# Mutating a minibinder against a stress-response A/B barrel protein

The target is a stress-response A/B barrel domain-containing protein from Hypocreales.

Target sequence: MNRLLPRSPLQLRYQRPLPASSVTNRLSLLRDKRCSSQQVKMADRVHRITMFKAPKPEDQQKLLAEYKIVNAKAERNGAPYILSLTAGVAETDPRSNGFTVVAKTEFASLDDMKFYDNECKAHQALKAAAKDLTIEGIQTVYFTPEVVAEKQ

Starting binder sequence: SMFRRVEQQLREQLEWLERLRQQIQQGQQPQGQQQQLQQQLEKEEREFRDFERYFLRSPNYPYYRRQFERQLGRPFADRELALLVKLFFSNI

Predicted complex (target, then binder):
């Protein structure tokens, strides 16, 4: 039944398009003026959350250690591009539904998030290490903030 | 469950590949785009073959086989299971 086996996850990459911006030329110019990752406001970033159902405490700690490596080594074009990375073990709560580890990353753009998904060697190493763990579930979402409480 | 969702993702991927192959056969893809797609497909195939060799020897292989077989109610050949497991972890 080798015909049931896909040769490429290209469909997953094509299934994640963002709507085209109506002012794409002006937005490209504004992006070129961003000199530092710390100058991109949180509300203008793409936020990404991954949650793991990892029931073994040693697997939870391995995931955290791998995210420390991602934070230290992740590069695009020879430079850091992840604007923020936090990860932690979930507190005990029946509403967690078995999720035990949460990681949150922030990017300057959708393009940087797609690079994280598909090309970032540090992230690929985390995925490889996770394959040695007993994982019961994985949930990933990403978004651009629409509600932000930054005043005063 | 997540294992059932991954099996549906694999089926959708196979259907998409079938549609793409038919579009190429009917000349509906630009030739430059076809070359880039073929290079990407070859890269993904090499990455899968590397994963397949690793996974079949992994101590976690029996766990993931049990999870997929229990949740989906049928046995899986090793190659199909390796695809399911690789797709499962692509959700990270």
């Amino acid at each position: 039944m080798n015909r049931l086996l896909p040769r490429s996850p290209l469909q997953l990459r094509y299934q994640r398009p963002l709507p085209a911006s109506s002012v794409t030329n002006r937005l490209s110019l504004l992006r070129d003026k961003r000199c530092s990752s710390q100058q991109v406001k949180m509300a203008d970033r793409v936020h990404r959350i991954t949650m793991f159902k990892a029931p073994k405490p040693e697997d939870q700690q391995k995931l955290l250690a791998e995210y420390k490596i991602v934070n230290a080594k992740a590069e695009r074009n020879g430079a850091p591009y992840i604007l923020s990375l936090t990860a932690g073990v979930a507190e005990t709560d029946p509403r967690s539904n078995g999720f035990t580890v949460v990681a949150k990353t922030e990017f300057a753009s959708l393009d940087d998030m797609k690079f994280y998904d598909n090309e970032c060697k540090a992230h690929q190493a985390l995925k490889a290490a996770a394959k040695d763990l007993t994982i019961e579930g994985i949930q990933t979402v990403y978004f651009t903030p629409e509600v932000v409480a930054e005043k005063q | 469950s997540m294992f059932r969702r991954v099996e549906q993702q694999l089926r959708e991927q196979l259907e998409w590949l079938e549609r793409l192959r038919q579009q190429i056969q009917q000349g509906q893809q630009p030739q430059g785009q076809q070359q880039q797609l073929q290079q990407q497909l070859e890269k993904e195939e090499r990455e899968f073959r590397d994963f397949e060799r690793y996974f079949l020897r992994s101590p976690n292989y029996p766990y993931y086989r049990r999870q997929f077989e229990r949740q989906l109610g049928r046995p899986f050949a090793d190659r199909e299971l390796a695809l399911l497991v690789k797709l499962f972890f692509s959700n990270i």

All structures and binding effects described here are predicted by computation, not measured in a laboratory.

## 1. Phe89 to Arg

Binder Phe89, in helix 4, rests against target Ala130, Lys131 and Ile138. Set against the parent sequence (the best design so far), the Arg mutant is predicted to be a far weaker binder. It has no reliable placement on the target, plausibly because a charged group suits this largely nonpolar patch poorly. Phe89 stays.

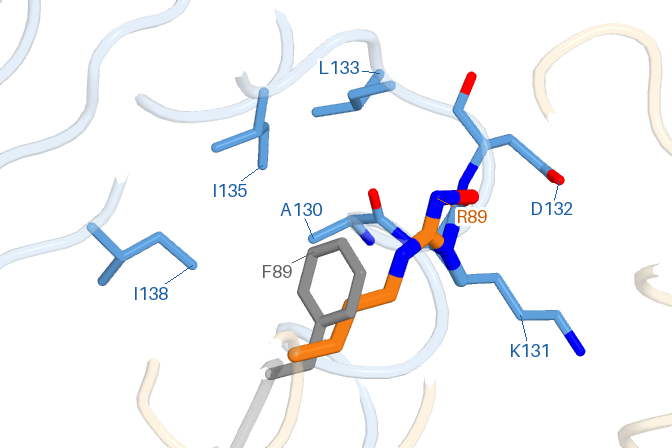
Phe89 to Arg near target Ala130, Lys131 and Ile138, with the old side chain gray, the new one orange and target residues blue. The close-ups each come from a single predicted structure, whose polar contacts are dashed; only those that persist from model to model count as bonds in the text.

## 2. Met2 to Arg

Binder Met2, in helix 1, lies on the target strand at Gly137 and Ile138. For this binder, mutation to Arg is predicted to hinder binding severely. Again no trustworthy bound arrangement emerges, suggesting that this nonpolar surface accommodates a long, charged side chain badly. Met2 stays.

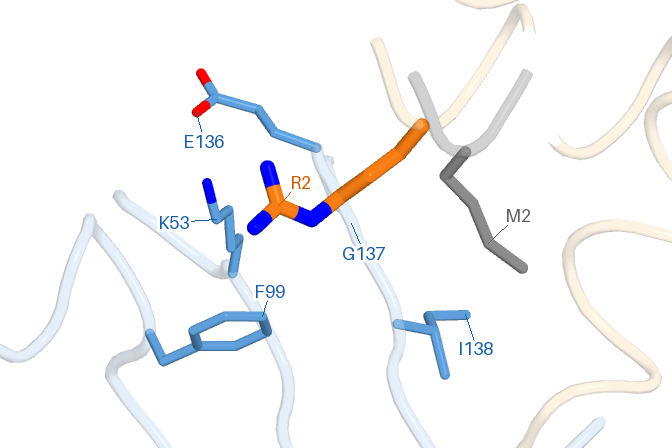
Met2 to Arg beside target Glu136, Gly137 and Ile138.

## 3. Tyr54 to Ser

Binder Tyr54, in helix 2, hydrogen-bonds to target Asp132. The prediction is that mutation to Ser strengthens binding.

Ser54 touches and hydrogen-bonds to target Lys131. Binder Ser58, Asn60 and Tyr63 gain contacts with target Lys131, Thr134 and Ile135, respectively, though some others disappear. The smaller side chain may let the binder settle better along this stretch. Ser54 joins the parent sequence.

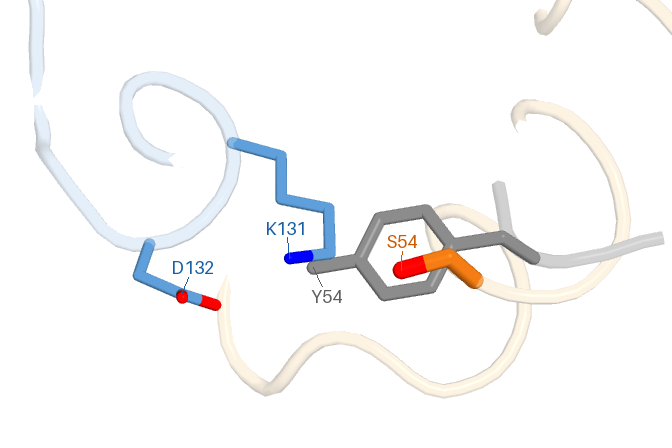
Tyr54 to Ser beside target Lys131 and Asp132.

## 4. Ile92 to Ala

The binder's last residue, Ile92, nestles among target Phe52, Leu126, Lys127 and Ile138, while its backbone hydrogen-bonds to target Arg48 and His123. In the Ala mutant, predicted recognition of the target is about equal to that of the parent sequence.

Ala92 still touches target Phe52 and Ile138, keeps both backbone bonds and adds one to target Thr50, perhaps offsetting the lost packing. Ile92 stays.

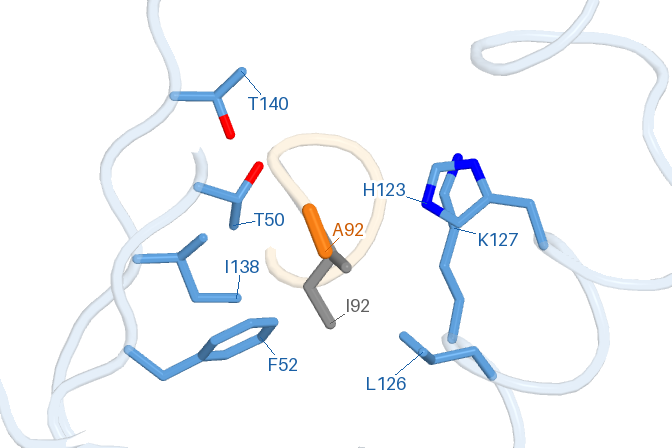
Ile92 to Ala among target Thr50, Phe52, His123 and Ile138.

## 5. Ile92 to Gln

This mutant puts Gln where binder Ile92 meets target Phe52, Leu126, Lys127 and Ile138. With this mutation, the target is expected to find the binder a far looser partner.

The binder shifts, and Gln92 loses target Leu126 and the bond to His123. Since Ala also gives up Leu126 and is tolerated, the likelier problem is a polar amide in hydrophobic surroundings. Ile92 is retained.

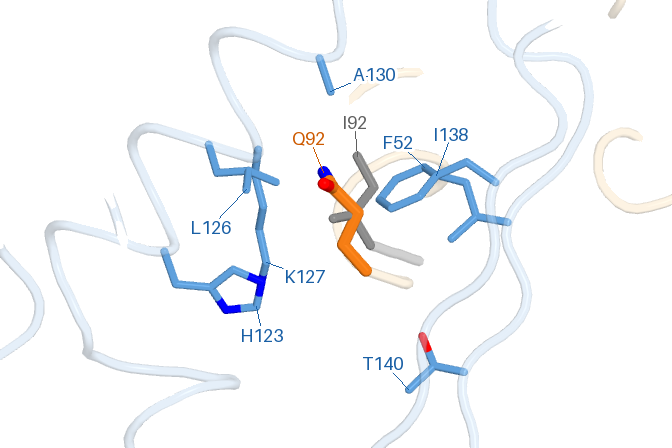
Ile92 to Gln among target Phe52, Leu126, Lys127 and Ile138.

## 6. Glu12 to Leu and Leu37 to Phe

Neither binder Glu12, in helix 1, nor Leu37, in helix 2, touches the target consistently. The mutant with Leu12 and Phe37 is predicted to be roughly equivalent to the parent sequence as a binder.

Neither replacement finds a lasting contact, which may explain the indifference, although a shift brings binder Gln13 onto target Pro9 and binder Trp16 onto target Leu12. Neither mutation is kept.

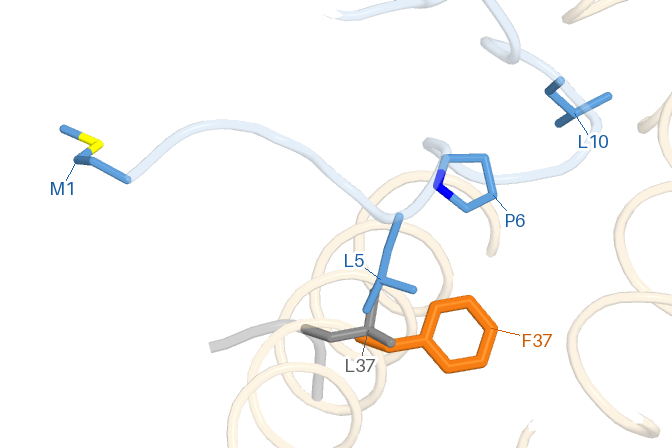
Leu37 to Phe with target Leu5, Pro6 and Leu10.

## 7. Tyr64 to His

Binder Tyr64, in helix 3, hydrogen-bonds to the backbone of target Leu133 and Ile135. For this binder, mutation to His is computed to be about neutral.

The binder moves, and His64 touches target Lys131 and bonds to its backbone, while binder Ser54 and Ser58 let go of that residue. New contacts with target Pro6 and Pro9 may balance the losses. Tyr64 stays.

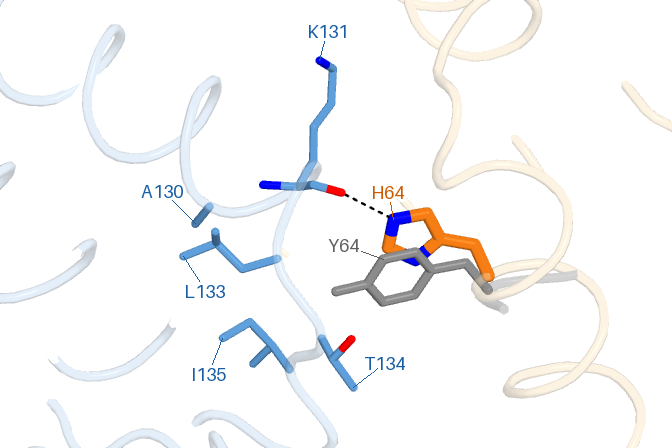
Tyr64 to His near target Lys131, Leu133 and Ile135.

## 8. Gln40 to Ala

Binder Gln40, in helix 2, only grazes target Leu10. The expectation is that trimming it to Ala leaves binding essentially unchanged. The binder repositions and Ala40 makes no persistent contact, so the original touch probably contributes little. The parent sequence keeps Gln40.

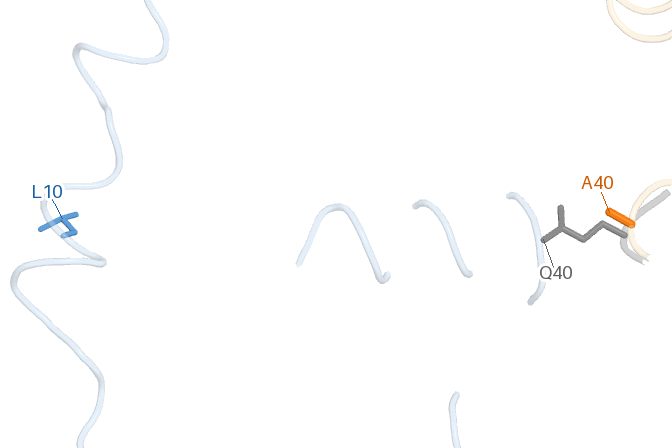
Gln40 to Ala near target Leu10.

## 9. Met2 to Val

In the current parent sequence, binder Met2 just brushes target Ile138. In the Val mutant, modelled recognition of the target is about the same.

With the binder shifted, Val2 lightly touches target Glu136, Gly137 and Ile138. Taken with the Arg mutant, this suggests that nonpolar character matters more here than exact shape. Met2 stays.

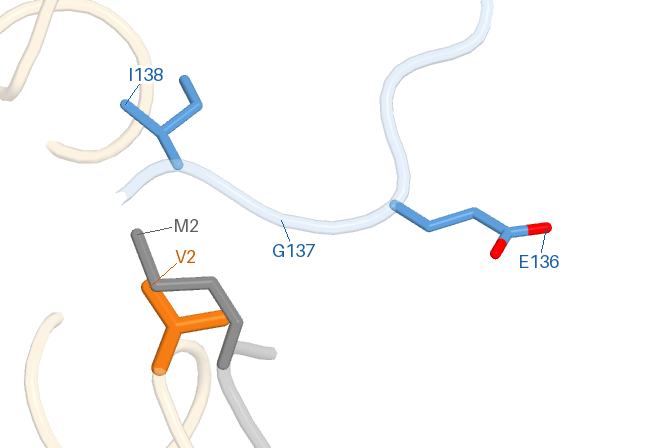
Met2 to Val beside target Glu136, Gly137 and Ile138.

## 10. Gln40 to Tyr and Asn60 to Trp

Binder Gln40 skims target Leu10. Binder Asn60, in helix 3, touches target Asp132 and hydrogen-bonds to Thr134 and the backbone of Lys131 and Asp132. With Tyr40 and Trp60 built in, the target is predicted to find the binder a looser partner.

In the shifted complex, Tyr40 touches target Leu12 and bonds to Gln15, while Trp60 lies across target Asp132, Leu133 and Thr134. Losing the hydrogen bonds of Asn60 may outweigh the added packing, but neither mutation can be blamed alone. Both are dropped.

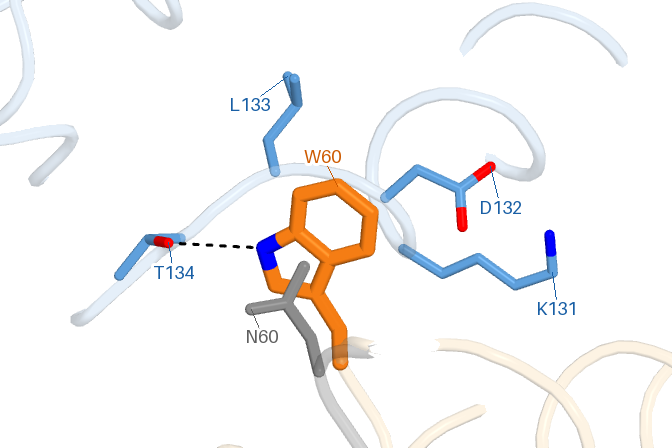
Asn60 to Trp near target Lys131 through Thr134, with the old binder overlaid on the new arrangement.

## 11. Asn60 to Arg

Binder Asn60, with its hydrogen bonds to target Lys131, Asp132 and Thr134, now changes alone. Set against the parent sequence, the Arg mutant is predicted to be a stronger binder.

The binder shifts, and Arg60 runs along target Asp132, Leu133 and Thr134, keeps the Thr134 hydrogen bond and forms a salt bridge with target Asp59. Packing combined with these polar interactions probably outweighs repulsion from nearby target Lys56. Arg60 is carried forward.

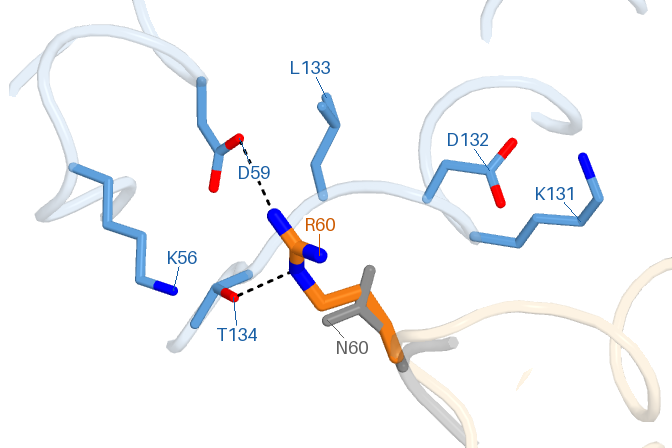
Asn60 to Arg with target Lys56, Asp59, Asp132 and Thr134.

## 12. Gln13 to Tyr and Phe89 to Leu

Binder Gln13, in helix 1, touches target Pro9, and binder Phe89 sits on target Ala130 and Lys131. For this binder, Tyr13 and Leu89 together are predicted to help binding.

Tyr13 covers target Pro9 and Leu10, while Leu89 keeps the partners of Phe89. As the binder adjusts, its Trp16 reaches target Pro9, its Gln36 meets target Leu5, and its Gln40 bonds to the backbone of target Pro6. Broader contact with this loop may explain the gain, though the two mutations' effects cannot be separated. Both enter the parent sequence.

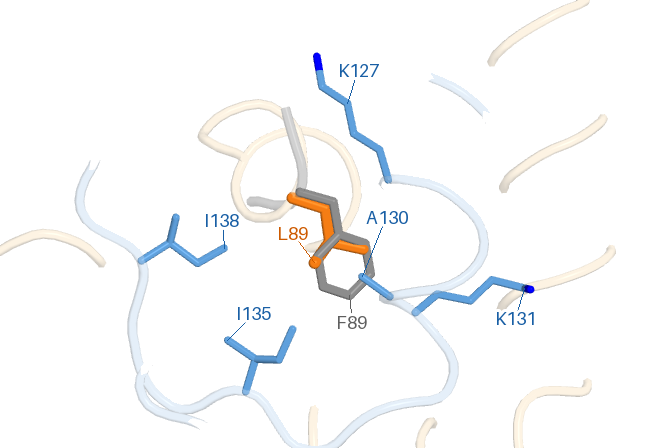
Phe89 to Leu beside target Ala130 and Lys131.

## 13. Trp16 to His and Phe55 to Ile

Binder Trp16, in helix 1, spans target Pro6 through Pro9 and hydrogen-bonds to the Arg7 backbone. Binder Phe55, in helix 2, leans on target Lys131. In the mutant with His16 and Ile55, predicted recognition is poorer than in the parent sequence.

Ile55 still touches target Lys131, but His16 has no stable partner, and the displaced binder loses further contacts with target Leu5 and Pro6. Losing the broad indole ring is the likelier cause, although it is not tested alone. Neither mutation is kept.

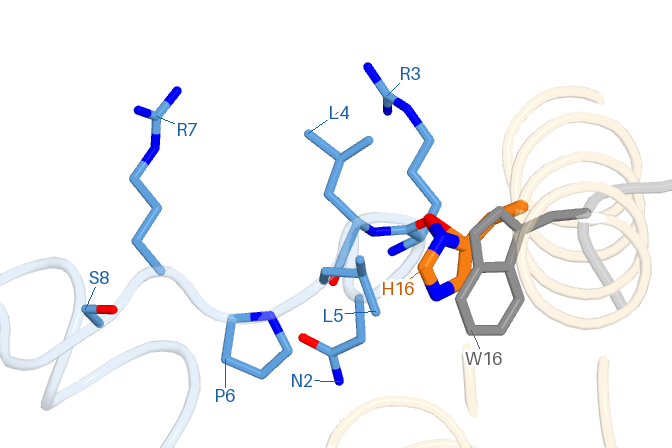
Trp16 to His near target Leu5, Pro6, Arg7 and Ser8.

## 14. Arg60 to Val

Binder Arg60 pairs with target Asp59, lies along Asp132 through Thr134 and bonds to Thr134, close to the like charges of target Lys56 and Lys62. In the Val mutant, computed recognition is far poorer than in the parent sequence.

Val60 touches only target Asp132 and Leu133. Any relief from repulsion apparently cannot repay the lost salt bridge and hydrogen bond. Arg60 stays.

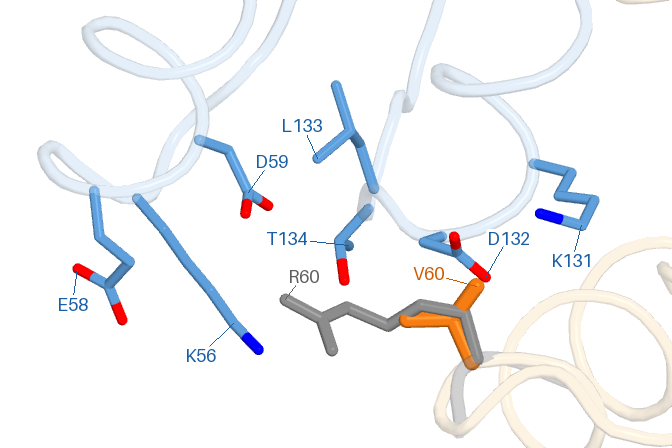
Arg60 to Val with target Asp59, Asp132, Leu133 and Thr134.

## 15. Ser90 to Asn

Binder Ser90, in helix 4, makes glancing contact with target Leu10 and Lys127. If Asn replaces it, the target is expected to find the binder much the same partner.

Asn90 hydrogen-bonds to target Lys127 and the Leu10 backbone. These bonds may merely replace ones to water, leaving little net benefit. Ser90 stays.

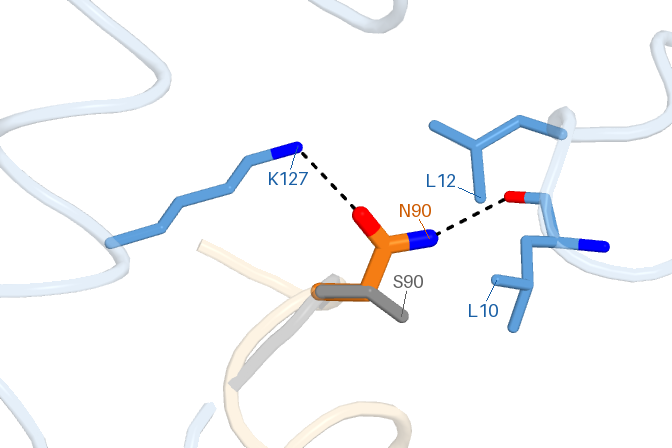
Ser90 to Asn near target Leu10, Leu12 and Lys127.

## 16. Tyr13 to Phe

Binder Tyr13 rests on target Pro9 and Leu10, and mutation to Phe removes its hydroxyl. Set against the parent sequence, this mutant is predicted to be a roughly equivalent binder.

Phe13 keeps target Pro9 but loses Leu10, suggesting that both the hydroxyl and that second contact are dispensable. Tyr13 stays.

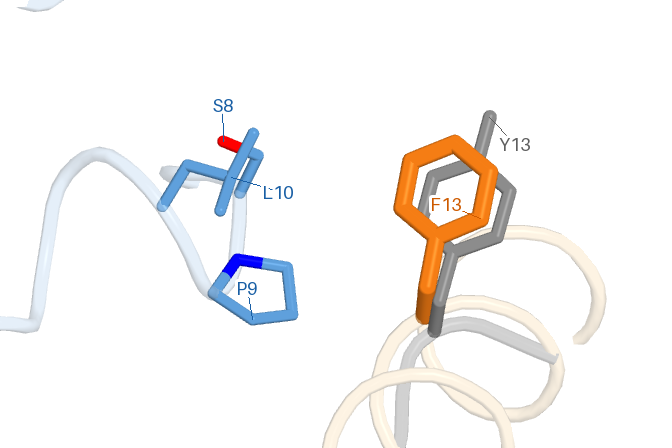
Tyr13 to Phe beside target Ser8, Pro9 and Leu10.

## What the target wants from a binder

The best design is mutant 12, which carries Gln13 to Tyr, Tyr54 to Ser, Asn60 to Arg and Phe89 to Leu. It is predicted to bind far better than the start, with a confidently modelled interface.

Final binder sequence: SMFRRVEQQLREYLEWLERLRQQIQQGQQPQGQQQQLQQQLEKEEREFRDFERSFLRSPRYPYYRRQFERQLGRPFADRELALLVKLFLSNI

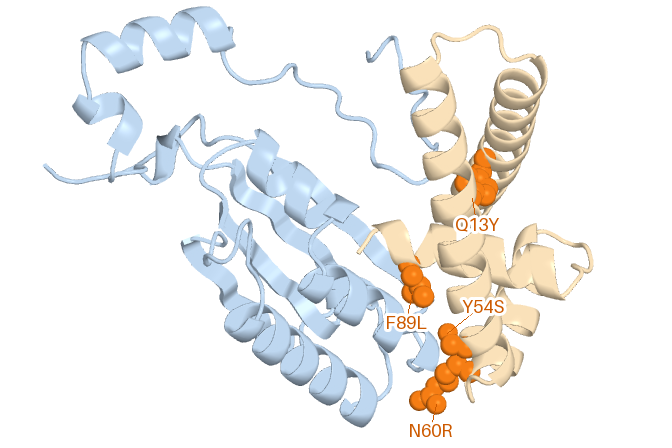
The final complex, with the target pale blue, the binder pale orange and side chains that differ from the start as orange spheres.

The predictions favor nonpolar side chains facing target Phe52, Ala130 and Ile138: Met or Val at binder position 2, Ile or Ala at 92, and Leu or Phe at 89, beside binder Phe88. They strongly disfavor Arg at 2 or 89 and Gln at 92.

Along target Lys131 through Ile135, they favor Ser over Tyr at binder position 54, and Arg at 60, which can pack, hydrogen-bond and reach target Asp59. Val at 60 is best avoided, and possibly Trp. Binder Tyr63 and Tyr64 bond to the target backbone here, though His is tolerated at 64.

Against the target loop from Pro6 to Leu10, the favored design places aromatic rings, Tyr or equally Phe at binder position 13 and Trp at 16, although the evidence for their benefit comes from paired mutations. Binder positions 12, 37, 40 and 90 tolerate some substitution but show no predicted gain, so an extra contact alone is a poor reason to keep a mutation.